Scientist: A helix phenylalanine, flanked by isoleucines, sits in this site on Yersinia general secretion pathway protein C.

The target is: MAEEIKNTIFFKRKYKEDDKEIIIEFENILNSPLYTGILKLVGVLEHTDKASSIAILEFKRKQNLYLEGDKIDAITIIKILKDRIIVNENGGYYTLVIL

The starting antibody Fv is: VH: EVQLVESGGGLVQPGGSLRLSCAASGFTSLFYILNWVRQAPGKGLEWVGEIIISGKGSTTHYAESVKGRFTISRDDSKNSLYLQMNSLKTEDTAVYYCARLGPFFLFGSSNLYNEAPWGQGTTVTVSS VL: DIVMTQTPLSLSVTPGQPASISCKSSQSLVDEWGNSVLNWVLQKPGQSPQRLIYEASNRDSGVPDRFSGSGSGTDFTLKISRVEAEDVGVYYCMQEYDELTFGQGTKLEIK

In silico complex, binder last:
């Protein structure tokens, strides 16, 4: 939990104590609660360099590919990670994990 | 694609106030830094200040030359950044740009370096 | 503040010839991952600045491969292998490791 902060880069700049709380809030969003709605994360195609990561999501039994920033109803894809994604639904942040 | 549009520039007397706006669109980042940068006539680029945003939270920093006179704020409902300028001086005369600068990473290698958004600029003239 | 020092401040180049611009920072720009957080931007006449190079050496999308950036830590170079008429403008190095600072600018002209 806190001991893993050293291996995480939130932005590529000099650390300042004044920024500590904004960085902690960012970390809290990354650990947001699990999404419990009808959208399911099926898989992730993770990129390594210049290609965008792709999330494979199932909605109403139909699977489609999504990029960061894409919208599905009131849900916006915020960040695509190795084994999960972060979404925003009506101002709340949620995590989808592969089921 | 992120797009930034500045507005609110104009002619103002020394000691006056003016509020600049930076309308942002296409924003998808969870954590970002927006900057105000100015350019006096015939001069180079000069940083004015920044706002660092992480979800609901934010923090601001300012150049010493404007500290106490300028304030950066945001309106999430309009996806907009504001620069409130008070106690204006003739040396504040410049084109003001808003710019989304600075990559940030969280796990892995992905970032949005294919975006290099500077607004078109808005002109502030402080003259008696 | 991180001071950025750019040389030369003015450069007049015959079309087709190379150009080189130096930028030195007063502090290391290396982040925790070993990347130098140094950008090169071009301001063409009458336009806003636009980024050419990020993290010292990576070209932005659409930037011709005649532009190359090099260096790390405190010493950086932008090279144009063959200057074209469209390359005129003012080139700035800028750092994003801390609160932004810019070099003085290098005005590139065609002679």
């Amino acid at each position: 939990m806190a001991e893993e902060i050293k291996n995480t880069i939130f932005f590529k700049r000099k650390y300042k104590e004044d920024d500590k709380e904004i960085i902690i809030e960012f970390e809290n969003i990354l650990n947001s609660p699990l999404y419990t709605g009808i959208l399911k994360l099926v898989g992730v195609l993770e990129h390594t360099d210049k290609a965008s990561s792709i999330a494979i999501l199932e909605f109403k039994r139909k699977q489609n590919l999504y990029l960061e920033g894409d919208k599905i109803d009131a849900i916006t894809i915020i960040k695509i990670l190795k084994d999960r994604i972060i979404v925003n639904e009506n101002g709340g942040y949620y995590t989808l994990v592969i089921l | 694609e992120v797009q930034l549009v500045e507005s609110g520039g104009g002619l103002v007397q020394p000691g006056g106030s003016l509020r600049l706006s930076c309308a942002a669109s296409g924003f998808t980042s969870l954590f970002y830094i927006l900057n105000w940068v100015r350019q006096a006539p015939g001069k180079g680029l000069e940083w004015v200040g920044e706002i660092i945003i992480s979800g609901k939270g934010s923090t601001t920093h300012y150049a010493e030359s404007v500290k106490g006179r300028f304030t950066i704020s945001r309106d999430d409902s309009k996806n907009s950044l504001y620069l409130q300028m008070n106690s204006l001086k003739t040396e504040d005369t410049a084109v003001y740009y808003c710019a989304r600068l600075g990559p940030f990473f969280l796990f892995g290698s992905s970032n949005l370096y294919n975006e290099a958004p500077w607004g078109q600029g808005t002109t502030v003239t402080v003259s008696s | 503040d991180i001071v950025m020092t750019q040389t030369p401040l003015s450069l007049s180049v015959t079309p087709g010839q190379p150009a080189s611009i130096s930028c030195k920072s007063s502090q290391s720009l290396v982040d925790e991952w070993g990347n130098s957080v140094l950008n090169w931007v071009l301001q063409k006449p009458g336009q806003s600045p636009q980024r050419l190079i990020y993290e010292a050496s990576n070209r932005d999308s659409g930037v011709p491969d005649r532009f190359s950036g090099s260096g790390s830590g405190t010493d950086f170079t932008l090279k144009i292998s063959r200057v074209e008429a469209e390359d005129v403008g003012v080139y700035y190095c800028m750092q994003e490791y801390d609160e932004l600072t810019f070099g003085q600018g290098t005005k590139l002209e065609i002679k």

Colleague: All structures and binding outcomes here are computed, with no experiment behind them. Numbering runs sequentially along each chain, and residues without a heavy-chain or light-chain label are the target's.

Scientist: True or false: heavy-chain K56->H/S58->F with light-chain W33->M/E99->Q strengthens binding.

Colleague: False; predicted binding weakens, so the start remains the baseline. There, light-chain E99 forms a salt bridge with K16, and the heavy-chain K56 backbone hydrogen-bonds to E25. The variant cannot be placed reliably, so no single change can be blamed.

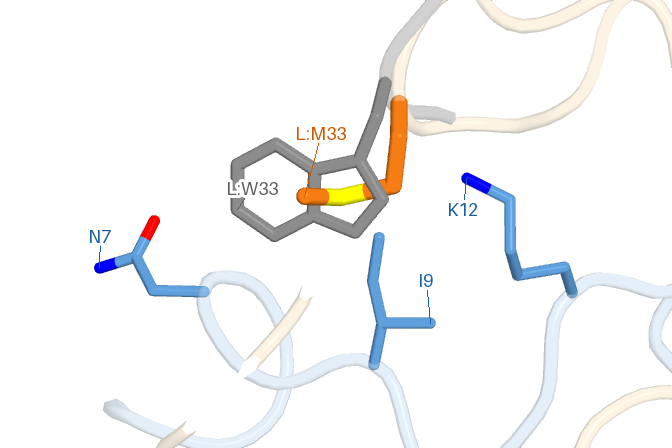
Light-chain W33->M, overlaid on the earlier pose near N7, I9 and K12, with the old side chain gray, the new orange and target residues blue. These views use one predicted model apiece and draw its polar contacts as dashes; the description keeps to bonds found in a majority of the models.

Scientist: Is heavy-chain G57->K a stronger or weaker binder?

Colleague: Stronger, by prediction, and it becomes the baseline. Glycine in this CDR-H2 position offers E25 a backbone hydrogen bond, whereas lysine lies against it. Added surface and opposite charge may both help.

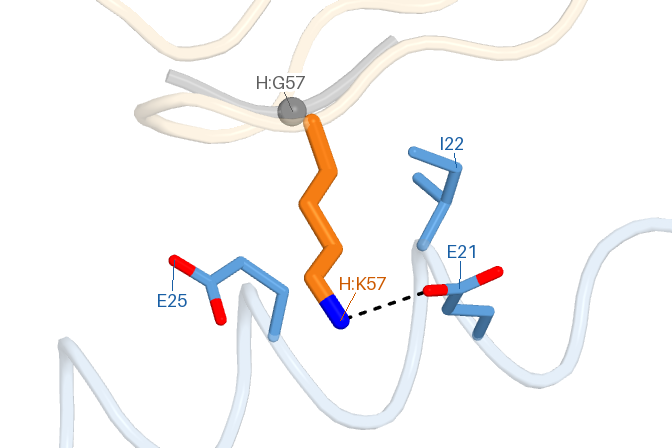
Heavy-chain G57->K, overlaid on the new pose beside E21, I22 and E25.

Scientist: Would heavy-chain L106->I outcompete that baseline?

Colleague: Plausibly not; the models look evenly matched, so leucine stays. In CDR-H3, it only grazes F10 and K12. Isoleucine rests against K12 and makes a backbone hydrogen bond with F10, without evident benefit.

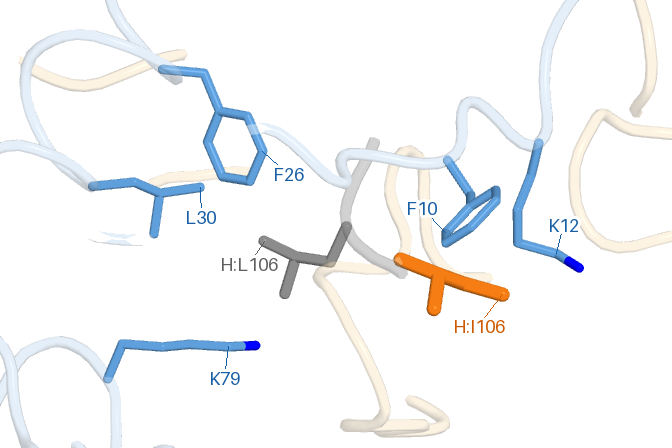
Heavy-chain L106->I among F10, K12, F26, L30 and K79.

Scientist: True or false: light-chain E32->V/E99->D strengthens binding.

Colleague: False; predicted binding is essentially unchanged, and neither is kept. Valine in CDR-L1 gives up glutamate's packing against F10 and its hydrogen bond to F11. The shorter acid in CDR-L3 still pairs with K16.

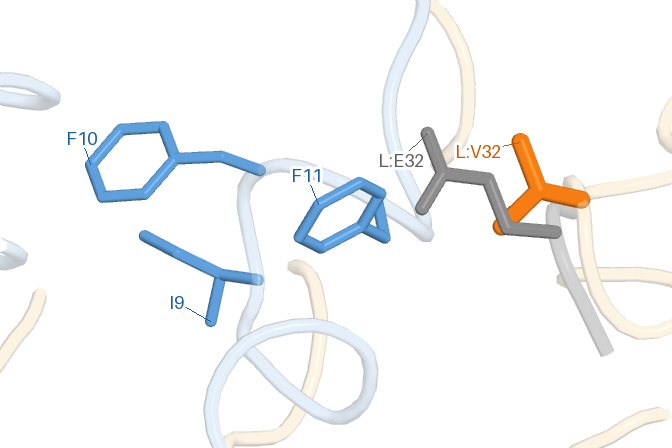
Light-chain E32->V near I9, F10 and F11.

Scientist: Is heavy-chain N114->Y stronger or weaker?

Colleague: Neither; it is predicted on par, and the baseline holds. This CDR-H3 asparagine merely brushes K50, and the larger tyrosine finds no lasting partner.

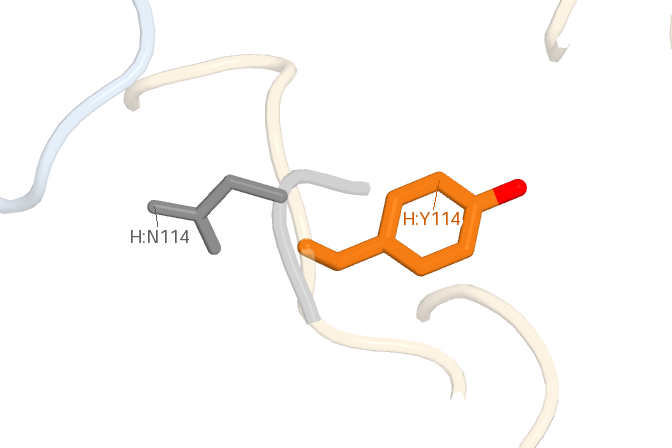
Heavy-chain N114->Y, overlaid on the new pose, with no target residue close enough to draw.

Scientist: Would heavy-chain K57->T with light-chain E99->D outcompete the baseline?

Colleague: Plausibly not; they tie in prediction, so lysine stays. Threonine touches E21 and I22 as well as E25, and aspartate preserves the K16 salt bridge. A positive charge beside E25 therefore seems optional.

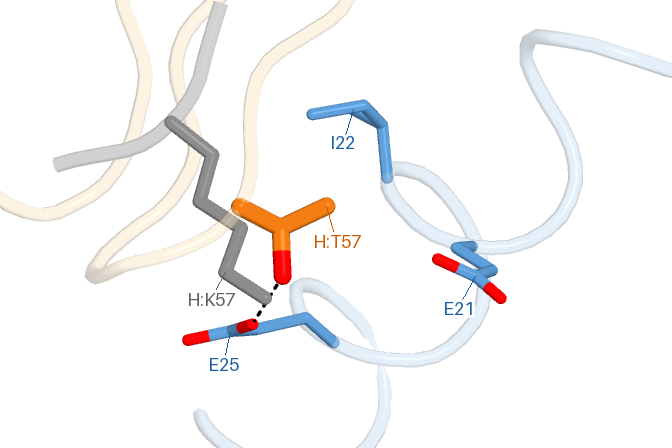
Heavy-chain K57->T beside E21, I22 and E25.

Scientist: True or false: heavy-chain K57->H strengthens binding.

Colleague: False; predicted binding gets far weaker, and the change is dropped. A rigid ring may fit poorly where lysine lies along E25, but without a dependable structure that remains a guess.

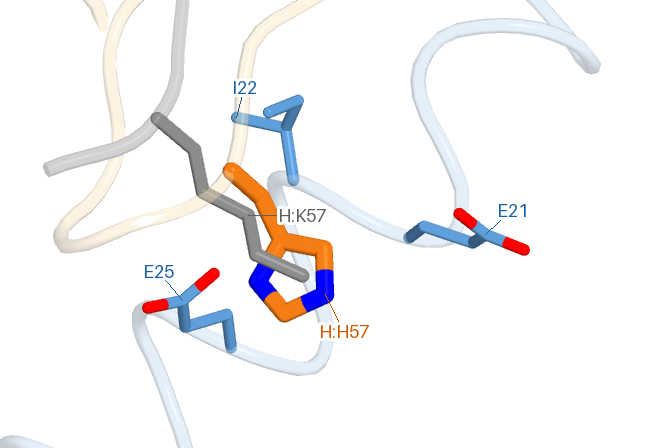
Heavy-chain K57->H beside E21, I22 and E25.

Scientist: Is heavy-chain S29->L/F105->D/L112->F with light-chain W33->D stronger or weaker?

Colleague: Stronger in the model, and all four enter the baseline. Heavy-chain position 105, in CDR-H3, trades hydrophobic contact with F11, I23 and F26 for a salt bridge to K79, while heavy-chain F107 picks up F26. Light-chain position 33 loses its F10 packing, and the other two make little or no contact. The new charge pair may help, but this step doesn't isolate it.

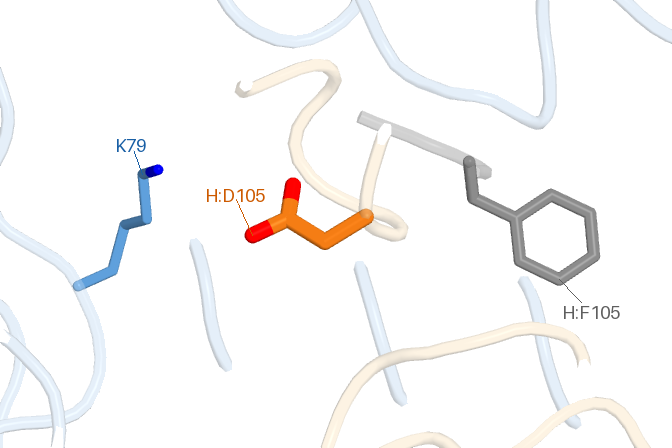
Heavy-chain F105->D, overlaid on the new pose beside K79.

Scientist: Would heavy-chain L30->N outcompete this baseline?

Colleague: Plausibly not; predicted binding is level, so leucine remains. It only skims I78 from CDR-H1, and asparagine makes no persistent contact, so there seems little to lose.

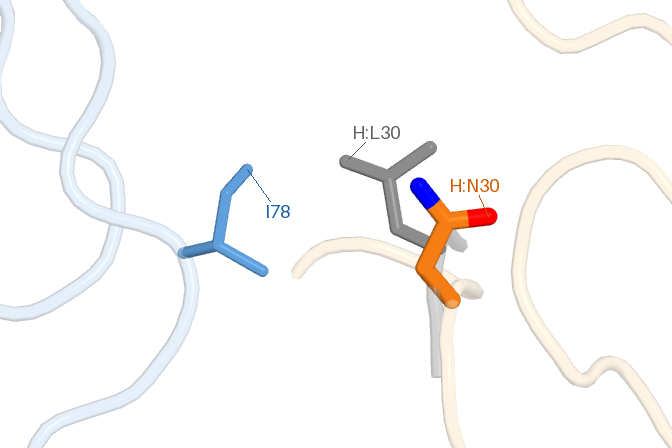
Heavy-chain L30->N near I78.

Scientist: True or false: heavy-chain S109->N strengthens binding.

Colleague: False; computed binding hardly moves, and serine stays. This polar CDR-H3 swap exchanges a glancing contact with K79 for one with L81.

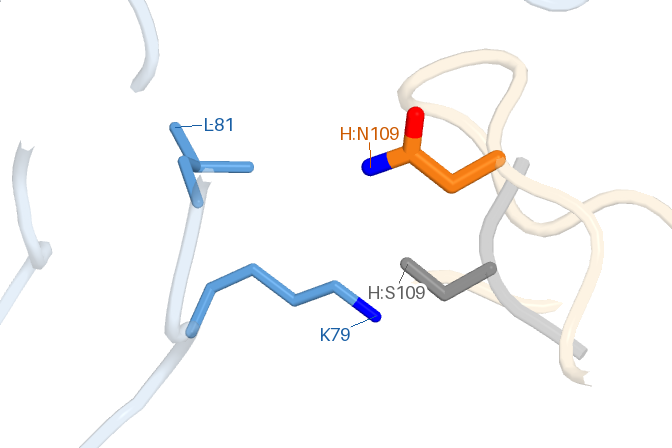
Heavy-chain S109->N near K79 and L81.

Scientist: Is heavy-chain S54->A with light-chain Q27->D stronger or weaker?

Colleague: Stronger, as modelled, and both carry forward. Alanine in CDR-H2 keeps serine's contact with I22 and adds F26, so shedding the hydroxyl plausibly suits this oily patch. The light-chain change loses a faint touch on K14. Their contributions aren't separated.

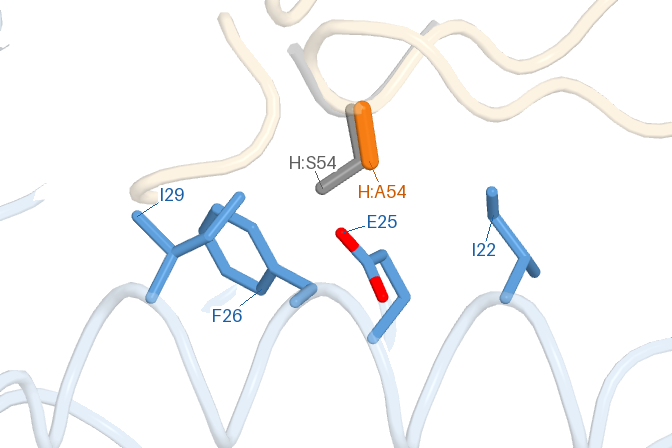
Heavy-chain S54->A among I22, E25, F26 and I29.

Scientist: Would heavy-chain I52->N/F107->Y/F112->I with light-chain Y97->W outcompete the baseline?

Colleague: No, it is predicted to lose badly, and none is kept. The binder shifts, and heavy-chain position 107 leaves F26, L30, K79 and I86 for L81. Heavy-chain position 52 loses F10 and hydrogen-bonds to D19, while the other two gain K12. Adding polarity at two hydrophobic contacts could be the cost.

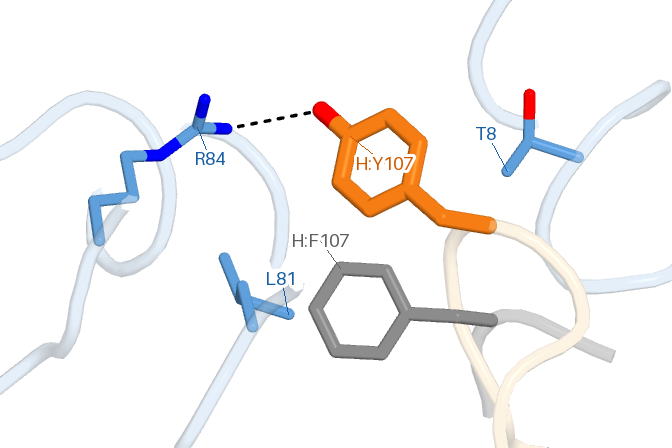
Heavy-chain F107->Y, overlaid on the new pose near T8, L81 and R84.

Scientist: True or false: heavy-chain L106->F with light-chain D27->Q strengthens binding.

Colleague: False; modelled binding weakens, so the baseline stands. Leucine now nestles against I9, F10 and F26, with a backbone hydrogen bond to I9. Phenylalanine instead meets F11, I23 and F26, perhaps being too bulky for the original fit. The restored glutamine hydrogen-bonds to K14, but light-chain D98 loses its salt bridge there, so either change could be responsible.

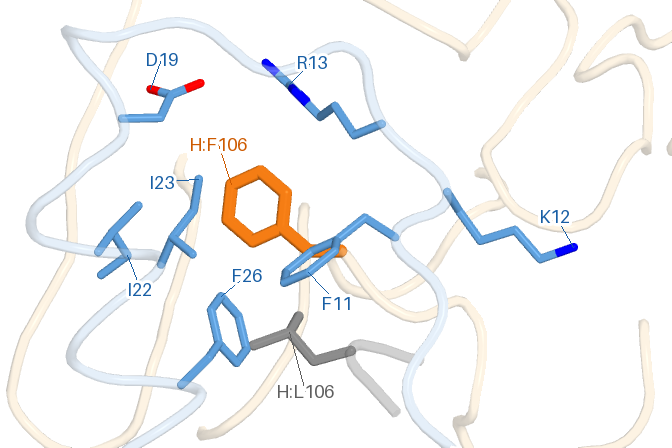
Heavy-chain L106->F, overlaid on the new pose near F11, I22, I23 and F26.

Scientist: Is light-chain D31->Q stronger or weaker?

Colleague: Neither, by prediction, and aspartate stays. Both side chains lean on K12 from CDR-L1, suggesting the charge is dispensable here.

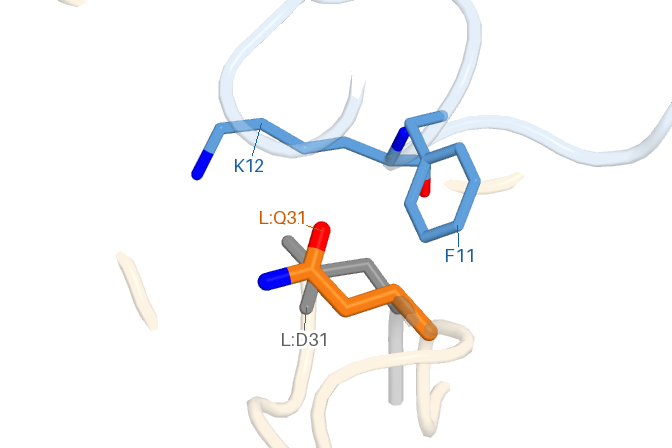
Light-chain D31->Q beside F11 and K12.

Scientist: Would heavy-chain K57->N/F104->W/F107->I with light-chain Y97->E outcompete the baseline?

Colleague: No, it is expected to lose by a wide margin and is set aside. The pose moves. Isoleucine misses F26 and I86, asparagine scarcely reaches E25, and tryptophan retains K12. Glutamate keeps the backbone bond to K14 but loses tyrosine's packing against R13 and K14. Removing two aromatic contacts may explain it, though neither is isolated.

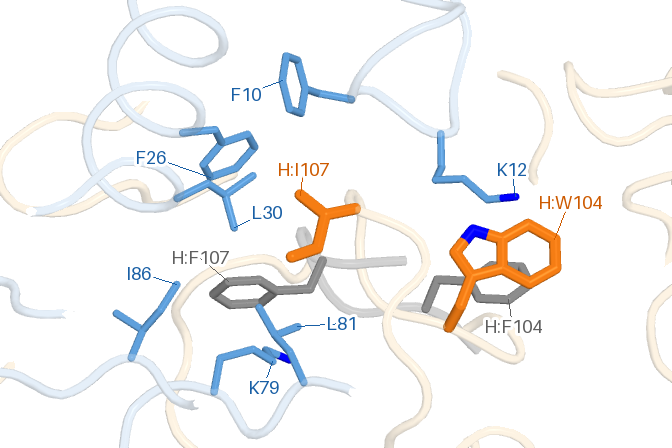
Heavy-chain F104->W/F107->I among F10, K12, F26, L30, K79, L81 and I86.

Scientist: True or false: heavy-chain L30->N strengthens binding on the current baseline.

Colleague: True, predicted binding improves, and it is kept. Leucine has no stable partner here, while asparagine just reaches Y93, which hardly explains the gain. Its earlier tie suggests that the surrounding sequence matters.

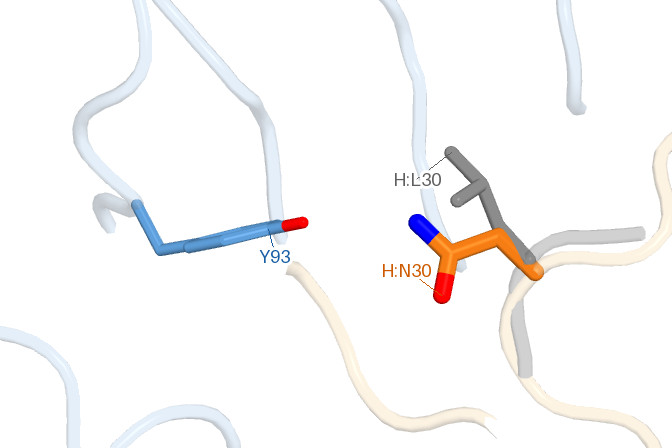
Heavy-chain L30->N near Y93.

Scientist: Is heavy-chain L106->V stronger or weaker?

Colleague: Far weaker in prediction, so leucine stays. Valine keeps the same partners, I9, F10 and F26, but heavy-chain F31 loses F26 and Y93, and heavy-chain D105 approaches the like-charged E68. The shorter side chain may reseat the loops. Branching near the backbone seems an insufficient explanation, given isoleucine's tie on an earlier baseline.

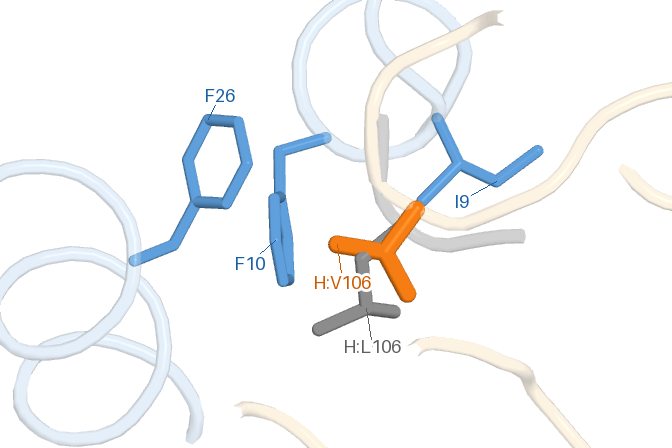
Heavy-chain L106->V against I9, F10 and F26.

Scientist: Which design comes out best?

Colleague: The one carrying heavy-chain S29->L/L30->N/S54->A/G57->K/F105->D/L112->F and light-chain Q27->D/W33->D. Its interface is confidently modelled, and it is predicted to bind far better than the start.

Its sequence is: VH: EVQLVESGGGLVQPGGSLRLSCAASGFTLNFYILNWVRQAPGKGLEWVGEIIIAGKKSTTHYAESVKGRFTISRDDSKNSLYLQMNSLKTEDTAVYYCARLGPFDLFGSSNFYNEAPWGQGTTVTVSS VL: DIVMTQTPLSLSVTPGQPASISCKSSDSLVDEDGNSVLNWVLQKPGQSPQRLIYEASNRDSGVPDRFSGSGSGTDFTLKISRVEAEDVGVYYCMQEYDELTFGQGTKLEIK

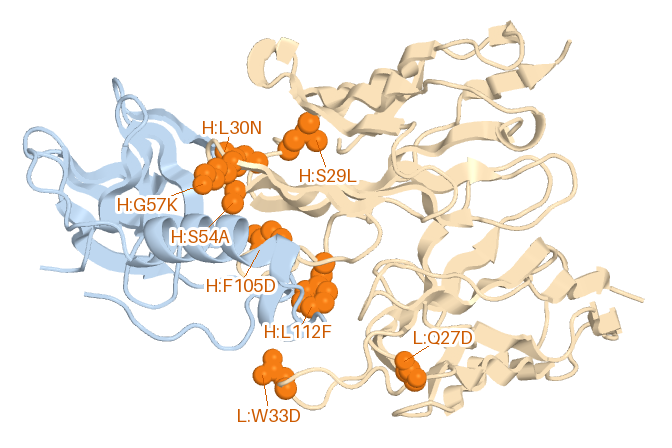
The final complex, with the target pale blue, the binder pale orange and side chains differing from the start as orange spheres.

Scientist: So what does this target want?

Colleague: The predictions favor hydrophobic cover around F26: phenylalanines at heavy-chain 31 and 107, a leucine-sized residue at heavy-chain 106, and alanine at heavy-chain 54, with heavy-chain I52 covering F10 and I22. Lysine or threonine suits heavy-chain 57, against E25.

Around that core, the favored design meets basic residues with acids: heavy-chain E50 with R13, heavy-chain D105 with K79, light-chain E55 with K12 and light-chain D98 with K14. Light-chain Y97 lies along R13 and K14.

The predictions argue most directly against histidine at heavy-chain 57 and valine at heavy-chain 106. Enlarging heavy-chain L106, or replacing heavy-chain F107 or light-chain Y97, also looks risky, though that evidence comes only from combined changes.